Biochemist: The target is a PRD domain-containing protein from Collinsella.

Target sequence: MPRGGTVVVVKRINNNAVLCVDSAGHQVVALGRGLAQATLGSELDLDLVDHTFYDVEPRYVELMRDLDLAYLEVSAQIIDMARSMLTYGLSPNIEVALADHIQFAVQRMREHIYLSTPLSYDLQQNYPLEYKIAQWALTRIDHLFEVTLPRNEIAGIAMCIINGAYSSAGAVSSDSAETQDRLLEDITRIVEETMGTAVDREGFGFARFATHVQYLIRRVATGDAIASENSGMYALAATDNPQASTCVEAIAALLMSTYQQELTDEEKLYLILHINRICSHPSANEG

Starting minibinder sequence: GEEERKKRVRKRLKFWIKFRKQQKEFIKYGKRMRKEDGLTDADLENLEWMLEFIEKMIRKYRAML

Modelled complex:
């Protein structure tokens, strides 16, 4: 990968990741134990580099700040496997997006927050390789992180892989990208108005929020919503978070007007969680 | 040239051989674990299916040398 020899560290992302520039001016993210100790402006120590990622969008670079290396490593392995097995291309950002998805799923399980929905038979029929990769990934995640994720998380992992195809030159269409961008902005404005908080579209918190909202939009657009088993949990969360609940109902109304699809109680619960995360972001940065 | 191509193929082959080692260790672990520890027969079949794909990739890259 190095061309002409010089790769220079320009920014620390986290303890094991740095942003670099090569001699041709291309940005590269480098992973490796000990890389955070590099002096900004110094040459990257190639002996410490385990992985490199080219063409990662800035918002996904910011997402990496809170990602533990273990999640990035297992995600990279899953996506290397997916790229070898699938006939379509996958976005360079998918390793980061999937790592964040996995870390959040493990964190939810450890906090005893689950989405106990049945797996959709449509995923197994329509995306058999993605489903099989996700099934393998779930068993590996359970072992590596010493958890037992609900089996419906297979669908979540498979959808991350499938959604990665929408940003590539593959056969899977991106015909709703303009609509998704409009909806993401409209949803963000609903959050700002209802929660009384300005949302920085360039910030770390927004990148994470946007990723999960885009995932929700795709699920609603396909009509693959699954009946909720967590209605009691949503009712409790809504009672405890009245502003967020008002926000979620406004978002639900927007998505109903766009796709004629209702949100499930589990989807609404997911929204409450993410709205609370983005609205608490300024206190985490200032702490 | 041809040496640069072979270097890339050897690098890819090393990746798949390392992956095979990891997958074989995980299958061995899964076979020793009781079913109450989360691995079903279907999970073990899926792990074996993945190992067969890894073996296919190793054969592919060896043939390219």
């Amino acid at each position: 990968m190095p061309r002409g020899g010089t790769v220079v560290v320009v920014k620390r992302i986290n303890n094991n990741a740095v942003l670099c520039v090569d001699s041709a001016g291309h940005q590269v993210v480098a992973l490796g134990r000990g890389l955070a100790q590099a002096t900004l402006g110094s040459e990257l120590d190639l002996d410490l580099v385990d992985h490199t990622f080219y063409d990662v969008e800035p918002r996904y670079v910011e997402l990496m700040r809170d990602l533990d290396l273990a999640y990035l490593e297992v995600s990279a392995q899953i996506i290397d496997m997916a790229r070898s097995m699938l006939t379509y291309g996958l976005s360079p950002n998918i390793e980061v997006a999937l790592a964040d998805h996995i870390q959040f799923a493990v964190q939810r399980m450890r906090e005893h927050i689950y989405l106990s929905t049945p797996l959709s038979y449509d995923l197994q029929q329509n995306y058999p390789l993605e489903y099989k990769i996700a099934q393998w990934a779930l068993t590996r995640i359970d072992h590596l992180f010493e958890v037992t994720l609900p089996r419906n998380e297979i669908a979540g992992i498979a959808m991350c892989i499938i959604n990665g195809a929408y940003s590539s030159a593959g056969a899977v269409s991106s015909d709703s990208a303009e609509t998704q961008d409009r909806l993401l902005e409209d949803i963000t404005r609903i959050v700002e108005e209802t929660m009384g908080t300005a949302v920085d579209r360039e910030g770390f918190g927004f990148a994470r929020f946007a990723t999960h909202v885009q995932y929700l939009i795709r699920r609603v657009a396909t009509g693959d919503a699954i009946a909720s088993e967590n209605s009691g949990m949503y009712a409790l969360a809504a009672t405890d978070n009245p502003q967020a609940s008002t926000c979620v109902e406004a978002i639900a109304a927007l998505l109903m007007s766009t796709y004629q699809q209702e949100l499930t109680d589990e989807e609404k619960l997911y929204l409450i969680l993410h709205i609370n995360r983005i609205c608490s972001h300024p206190s985490a940065n200032e702490g | 040239g041809e040496e640069e191509r072979k270097k890339r193929v050897r690098k890819r082959l090393k990746f798949w051989i390392k992956f095979r080692k990891q997958q074989k260790e995980f299958i061995k672990y899964g076979k020793r674990m009781r079913k109450e520890d989360g691995l079903t027969d279907a999970d073990l079949e899926n792990l074996e299916w993945m190992l067969e794909f890894i073996e296919k990739m190793i054969r592919k890259y060896r043939a390219m040398l």

Structural biologist: The structures and binding effects are all predicted from modelled interfaces, not measured.

Biochemist: What does N46Y do to the binder?

Structural biologist: It is predicted to diminish binding sharply. Asn46, in the binder's second helix, hydrogen-bonds to the backbone of target Lys132 and Trp136 and rests against Gln135 and Trp136. The mutant cannot be placed reliably, perhaps because a ring is too bulky so near the target's backbone.

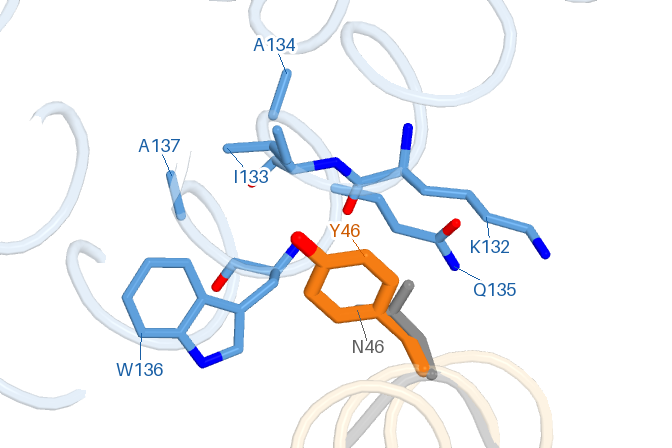
N46Y overlaid on the earlier pose, with the old side chain gray, the new one orange, and target residues including Lys132 and Trp136 blue. Here and below, any dashes link polar atoms that lie close in one sampled model; a bond that most other predictions lack is treated as absent in the text.

Biochemist: And W49Y, a turn further along?

Structural biologist: This too is predicted to diminish binding greatly. The binder's Trp49 lies against target Met85, Leu129 and Lys132, whose side chains offer plenty of nonpolar surface. With the smaller, more polar tyrosine, no dependable binding arrangement emerges.

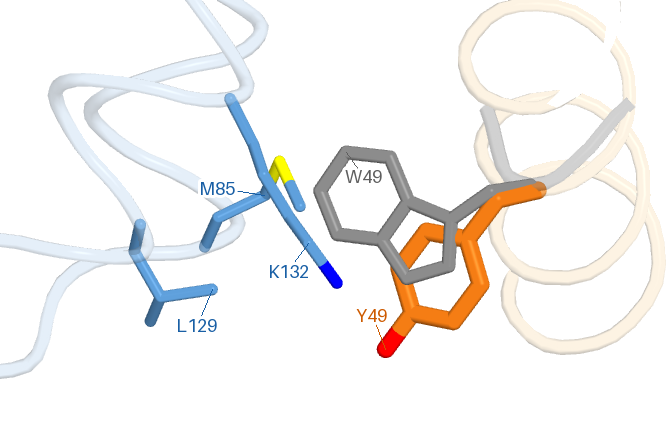
W49Y overlaid on the earlier pose, beside target Met85, Leu129 and Lys132.

Biochemist: How about N46Q, which keeps the amide?

Structural biologist: Predicted binding diminishes steeply, and the binder's placement is uncertain. Glutamine is one methylene longer than asparagine, which may carry its amide past the spot where it can bond to the target's backbone.

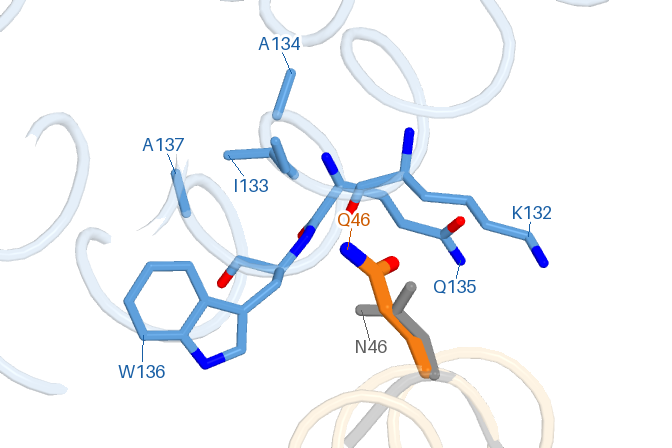
N46Q overlaid on the earlier pose, near target Lys132, Gln135 and Trp136.

Biochemist: What happens with D43Q?

Structural biologist: The substitution is predicted to diminish binding, so the starting design remains the running best. Asp43, in the binder's second helix, touches target Thr139 and forms a salt bridge with Arg151. The mutant has no trustworthy pose, but a neutral amide would forfeit that charge pairing.

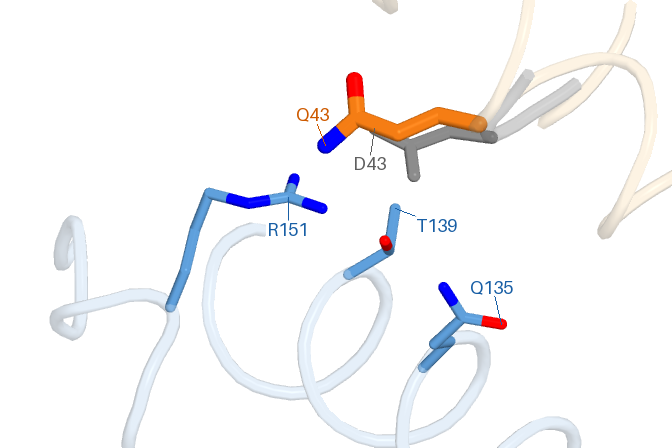
D43Q with target Gln135, Thr139 and Arg151.

Biochemist: What about F19Y, in the first helix?

Structural biologist: It is predicted to boost binding and becomes the running best. The binder's Phe19 sits against target Gln77, Met81 and Trp136. Tyrosine keeps Gln77 and Met81, leaves Trp136 and hydrogen-bonds to target Asp80, so its hydroxyl seems to suit the polar edge of this patch. Elsewhere, binder Arg12 gains a salt bridge to Asp80 and binder Met57 meets target Ser84, while binder Phe53 loses Met81.

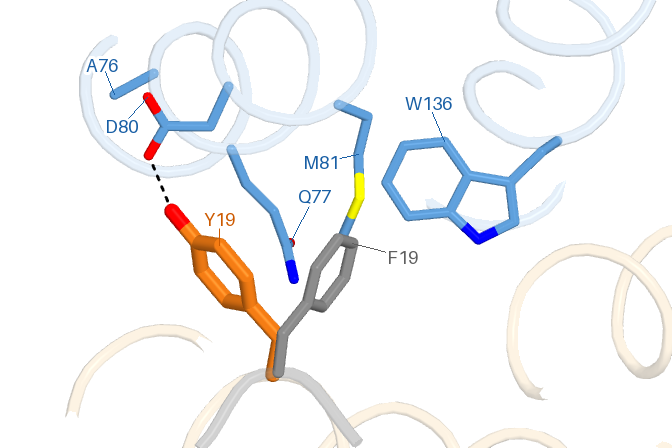
F19Y among target Gln77, Asp80, Met81 and Trp136.

Biochemist: With Tyr19 in the binder, how does W49F fare?

Structural biologist: Binding is predicted to diminish. Phenylalanine stays aromatic but may cover target Met85, Leu129 and Lys132 less well than tryptophan. The modelled complex is too uncertain to confirm that.

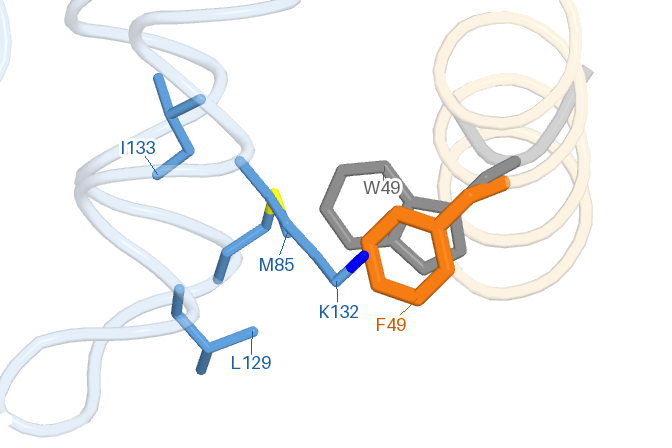
W49F beside target Met85, Leu129 and Lys132.

Biochemist: F26D trades a ring for a charge. What follows?

Structural biologist: A large predicted boost in binding, making this mutant the running best. Phe26, in the binder's first helix, leans on target Thr139, Arg140 and His143. Aspartate gives up Thr139 but forms a salt bridge with Arg140 and a hydrogen bond with His143, suggesting that this basic, polar patch prefers a carboxylate. Binder Leu47 now reaches Thr139, while binder Gln22 loses a hydrogen bond to Arg140.

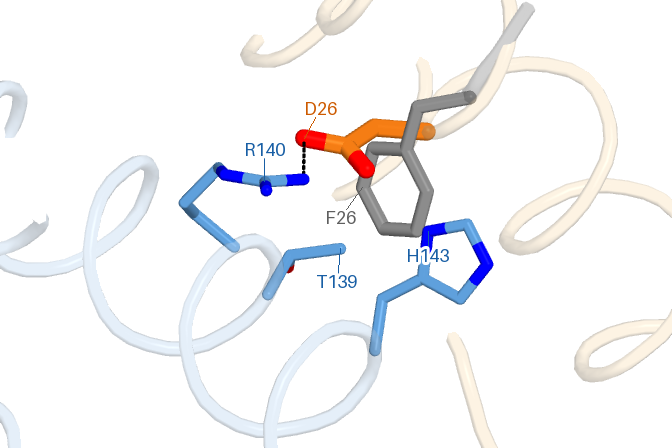
F26D with target Thr139, Arg140 and His143.

Biochemist: And Y29F, further along that helix?

Structural biologist: Predicted binding is about unchanged, and the binder keeps Tyr29. Either ring rests on target His143, so the hydroxyl appears dispensable. Nearby changes may offset each other: binder Gln22 regains its bond to target Arg140, and binder Asn46 gains one to target Lys132 but lets go of Trp136.

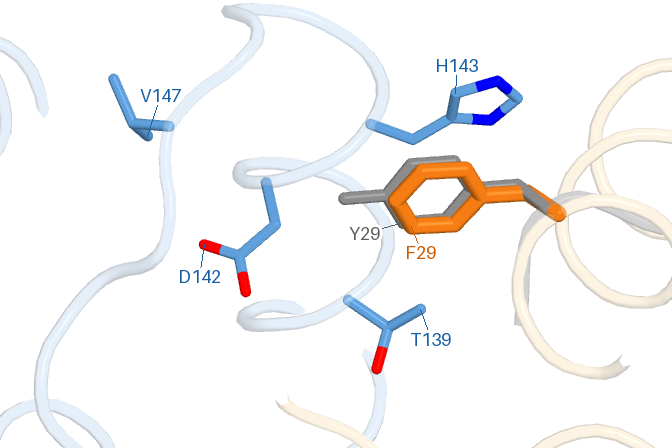
Y29F near target Thr139, Asp142 and His143.

Biochemist: What does M50I do?

Structural biologist: It is predicted to diminish binding severely, leaving no reliable pose. Met50, in the binder's second helix, nestles among target Met81, Met85 and Trp136. Isoleucine is also hydrophobic, but its shorter, branched shape probably cannot follow methionine's flexible reach.

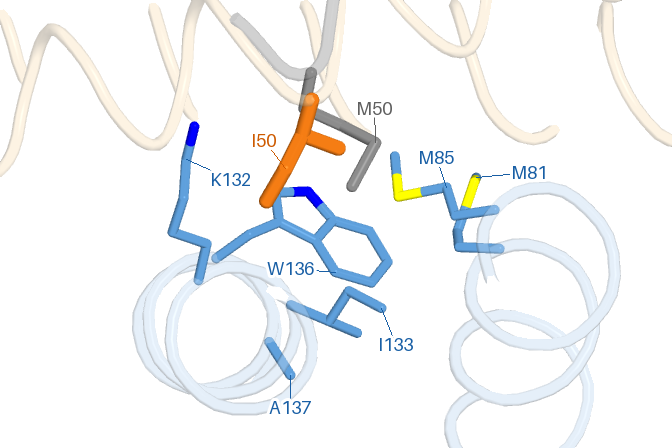
M50I overlaid on the earlier pose, among target Met81, Met85 and Trp136.

Biochemist: How does W49Q compare with the running best?

Structural biologist: It is predicted to diminish binding. Glutamine hydrogen-bonds to target Lys132 but gives up tryptophan's packing against Met85, Leu129 and Lys132. Binder Tyr19 and Asn46 also lose target Met81 and Trp136, respectively, and the new bond apparently does not compensate.

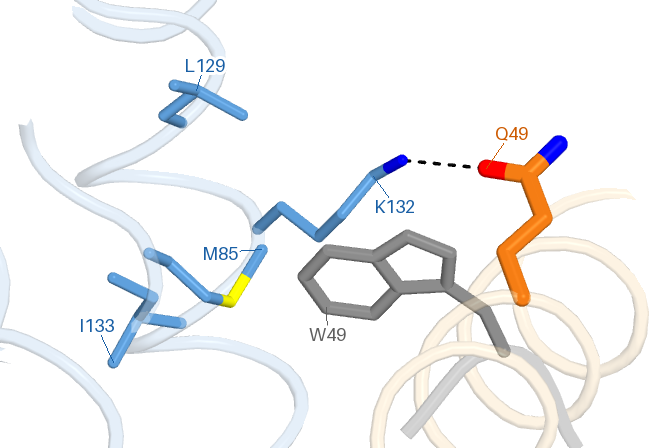
W49Q facing target Met85, Leu129 and Lys132.

Biochemist: And W49Y, now alongside F19Y+F26D?

Structural biologist: Binding is predicted to diminish greatly. Of tryptophan's target partners, tyrosine keeps only Lys132, and the whole binder shifts. Its Phe15 and Trp16 move onto target Gln77, and its Tyr19 loses the hydrogen bond to target Asp80.

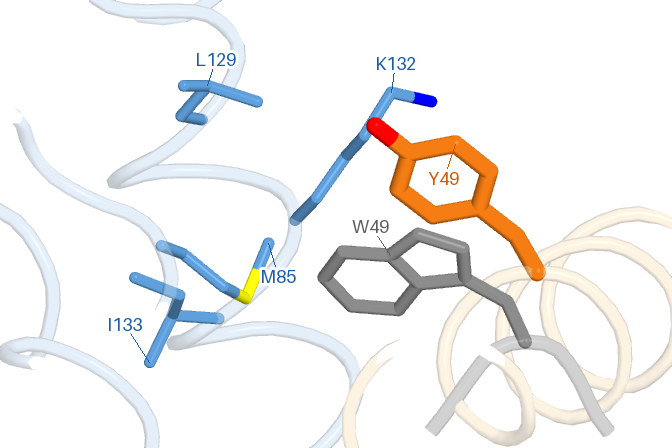
W49Y with target Met85, Leu129, Lys132 and Ile133.

Biochemist: What comes of Q22H?

Structural biologist: The substitution is predicted to diminish binding drastically. Gln22, in the binder's first helix, hydrogen-bonds to target Gln77 and lies against Arg140. A stiffer imidazole may not reproduce the amide's geometry, though the mutant gives no credible pose to check.

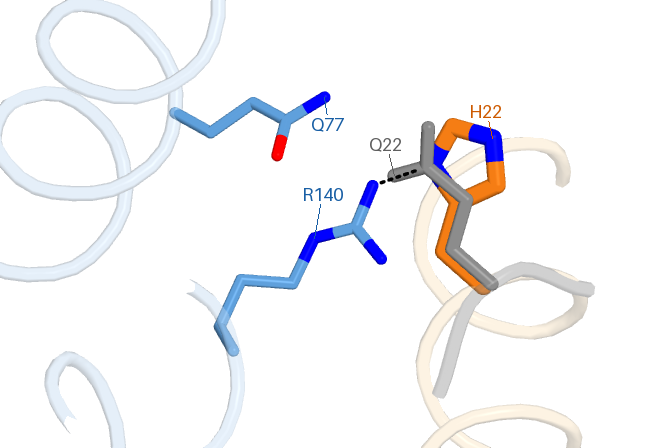
Q22H with target Gln77 and Arg140.

Biochemist: What about F15L, earlier in that helix?

Structural biologist: It is predicted to boost binding and joins F19Y+F26D in the running best. The binder's Phe15 contacts target Asp50, whereas leucine settles against target His51, and binder Trp16 gains contact with target Asp80. The smaller side chain may let this part of the helix seat more comfortably.

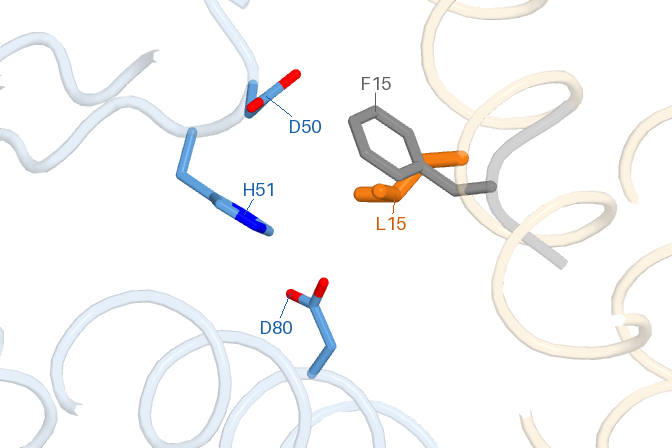
F15L near target Asp50, His51 and Asp80.

Biochemist: How does W49Y behave with F15L present?

Structural biologist: Here predicted binding holds roughly level, and the binder retains Trp49. Tyrosine keeps only target Met85, while binder Met50 picks up target Lys132 and Ile133. That might compensate, but other contacts are lost too, and it is unclear why this background tolerates the substitution.

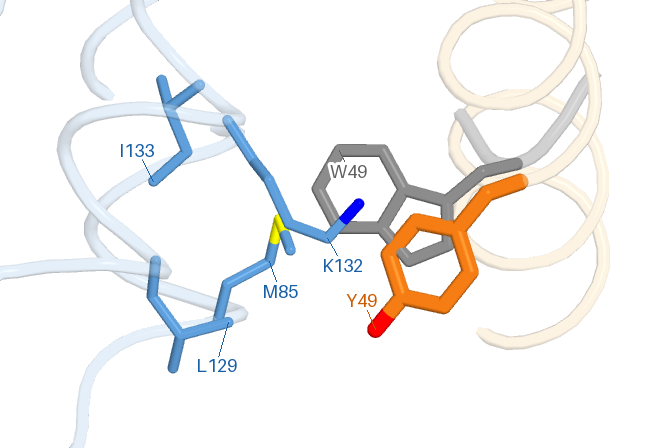
W49Y shown against target Met85, Leu129, Lys132 and Ile133.

Biochemist: What does the charge reversal R8E do?

Structural biologist: It makes little predicted difference to binding and is not carried forward. Arg8, in the binder's first helix, only grazes target Met1, Pro2 and Arg3, and glutamate just brushes Met1. Charge probably matters little at this fringe.

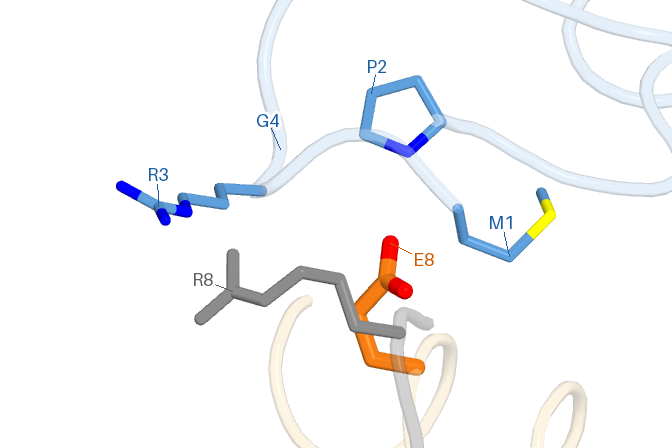
R8E near target Met1, Pro2 and Arg3.

Biochemist: And F53S, in the second helix?

Structural biologist: Binding is predicted to stay much the same, so the running best stands. The binder's Phe53 covers target Ser84 and Met85, while serine scarcely reaches Met85. The contacts do not explain why losing the ring costs so little.

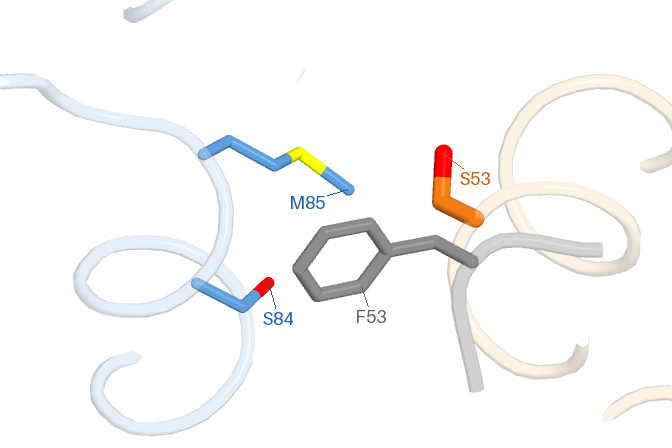
F53S beside target Ser84 and Met85.

Biochemist: How does N46H fare?

Structural biologist: It is predicted to diminish binding. Histidine touches target Lys132 and Gln135 and hydrogen-bonds to Gln135, but lacks asparagine's bonds to the backbone of Lys132 and Trp136. Together with the tyrosine and glutamine mutants, this suggests that the site needs a short amide.

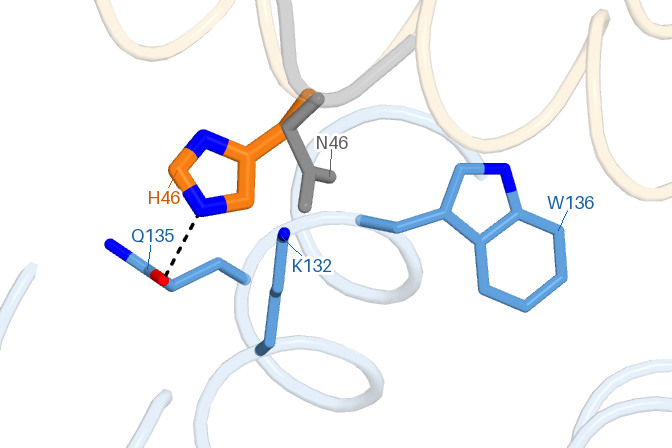
N46H with target Lys132, Gln135 and Trp136.

Biochemist: Which design is best overall?

Structural biologist: F15L+F19Y+F26D, a combination predicted to boost binding greatly over the start, with a confidently modelled interface.

Its sequence: GEEERKKRVRKRLKLWIKYRKQQKEDIKYGKRMRKEDGLTDADLENLEWMLEFIEKMIRKYRAML

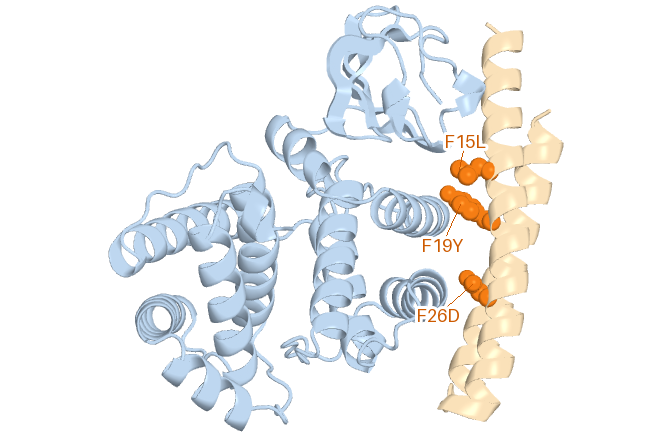
The whole final complex, with the target pale blue, the binder pale orange and the F15L+F19Y+F26D side chains as orange spheres.

Biochemist: So what does this target want from a binder?

Structural biologist: The predictions favor a hydrophobic center bordered by well-matched polar groups. In the center, binder Trp16, Trp49 and flexible Met50 cover the surface around target Met81 and Met85. At the border, they favor binder Tyr19 donating a hydrogen bond to target Asp80, and acidic residues at binder positions 26 and 43 facing target Arg140 and Arg151. They also favor the binder's amides, Gln22 for target Gln77 and Asn46 for the target's backbone, and leucine over phenylalanine at binder position 15.

The changes to avoid in the binder are larger side chains at 46, isoleucine at 50, histidine at 22 and loss of the charge at 43. Tryptophan is the safest choice at 49, since tyrosine matches it only in the background containing F15L. Positions 8, 29 and 53 look more forgiving, although each is judged on a single substitution.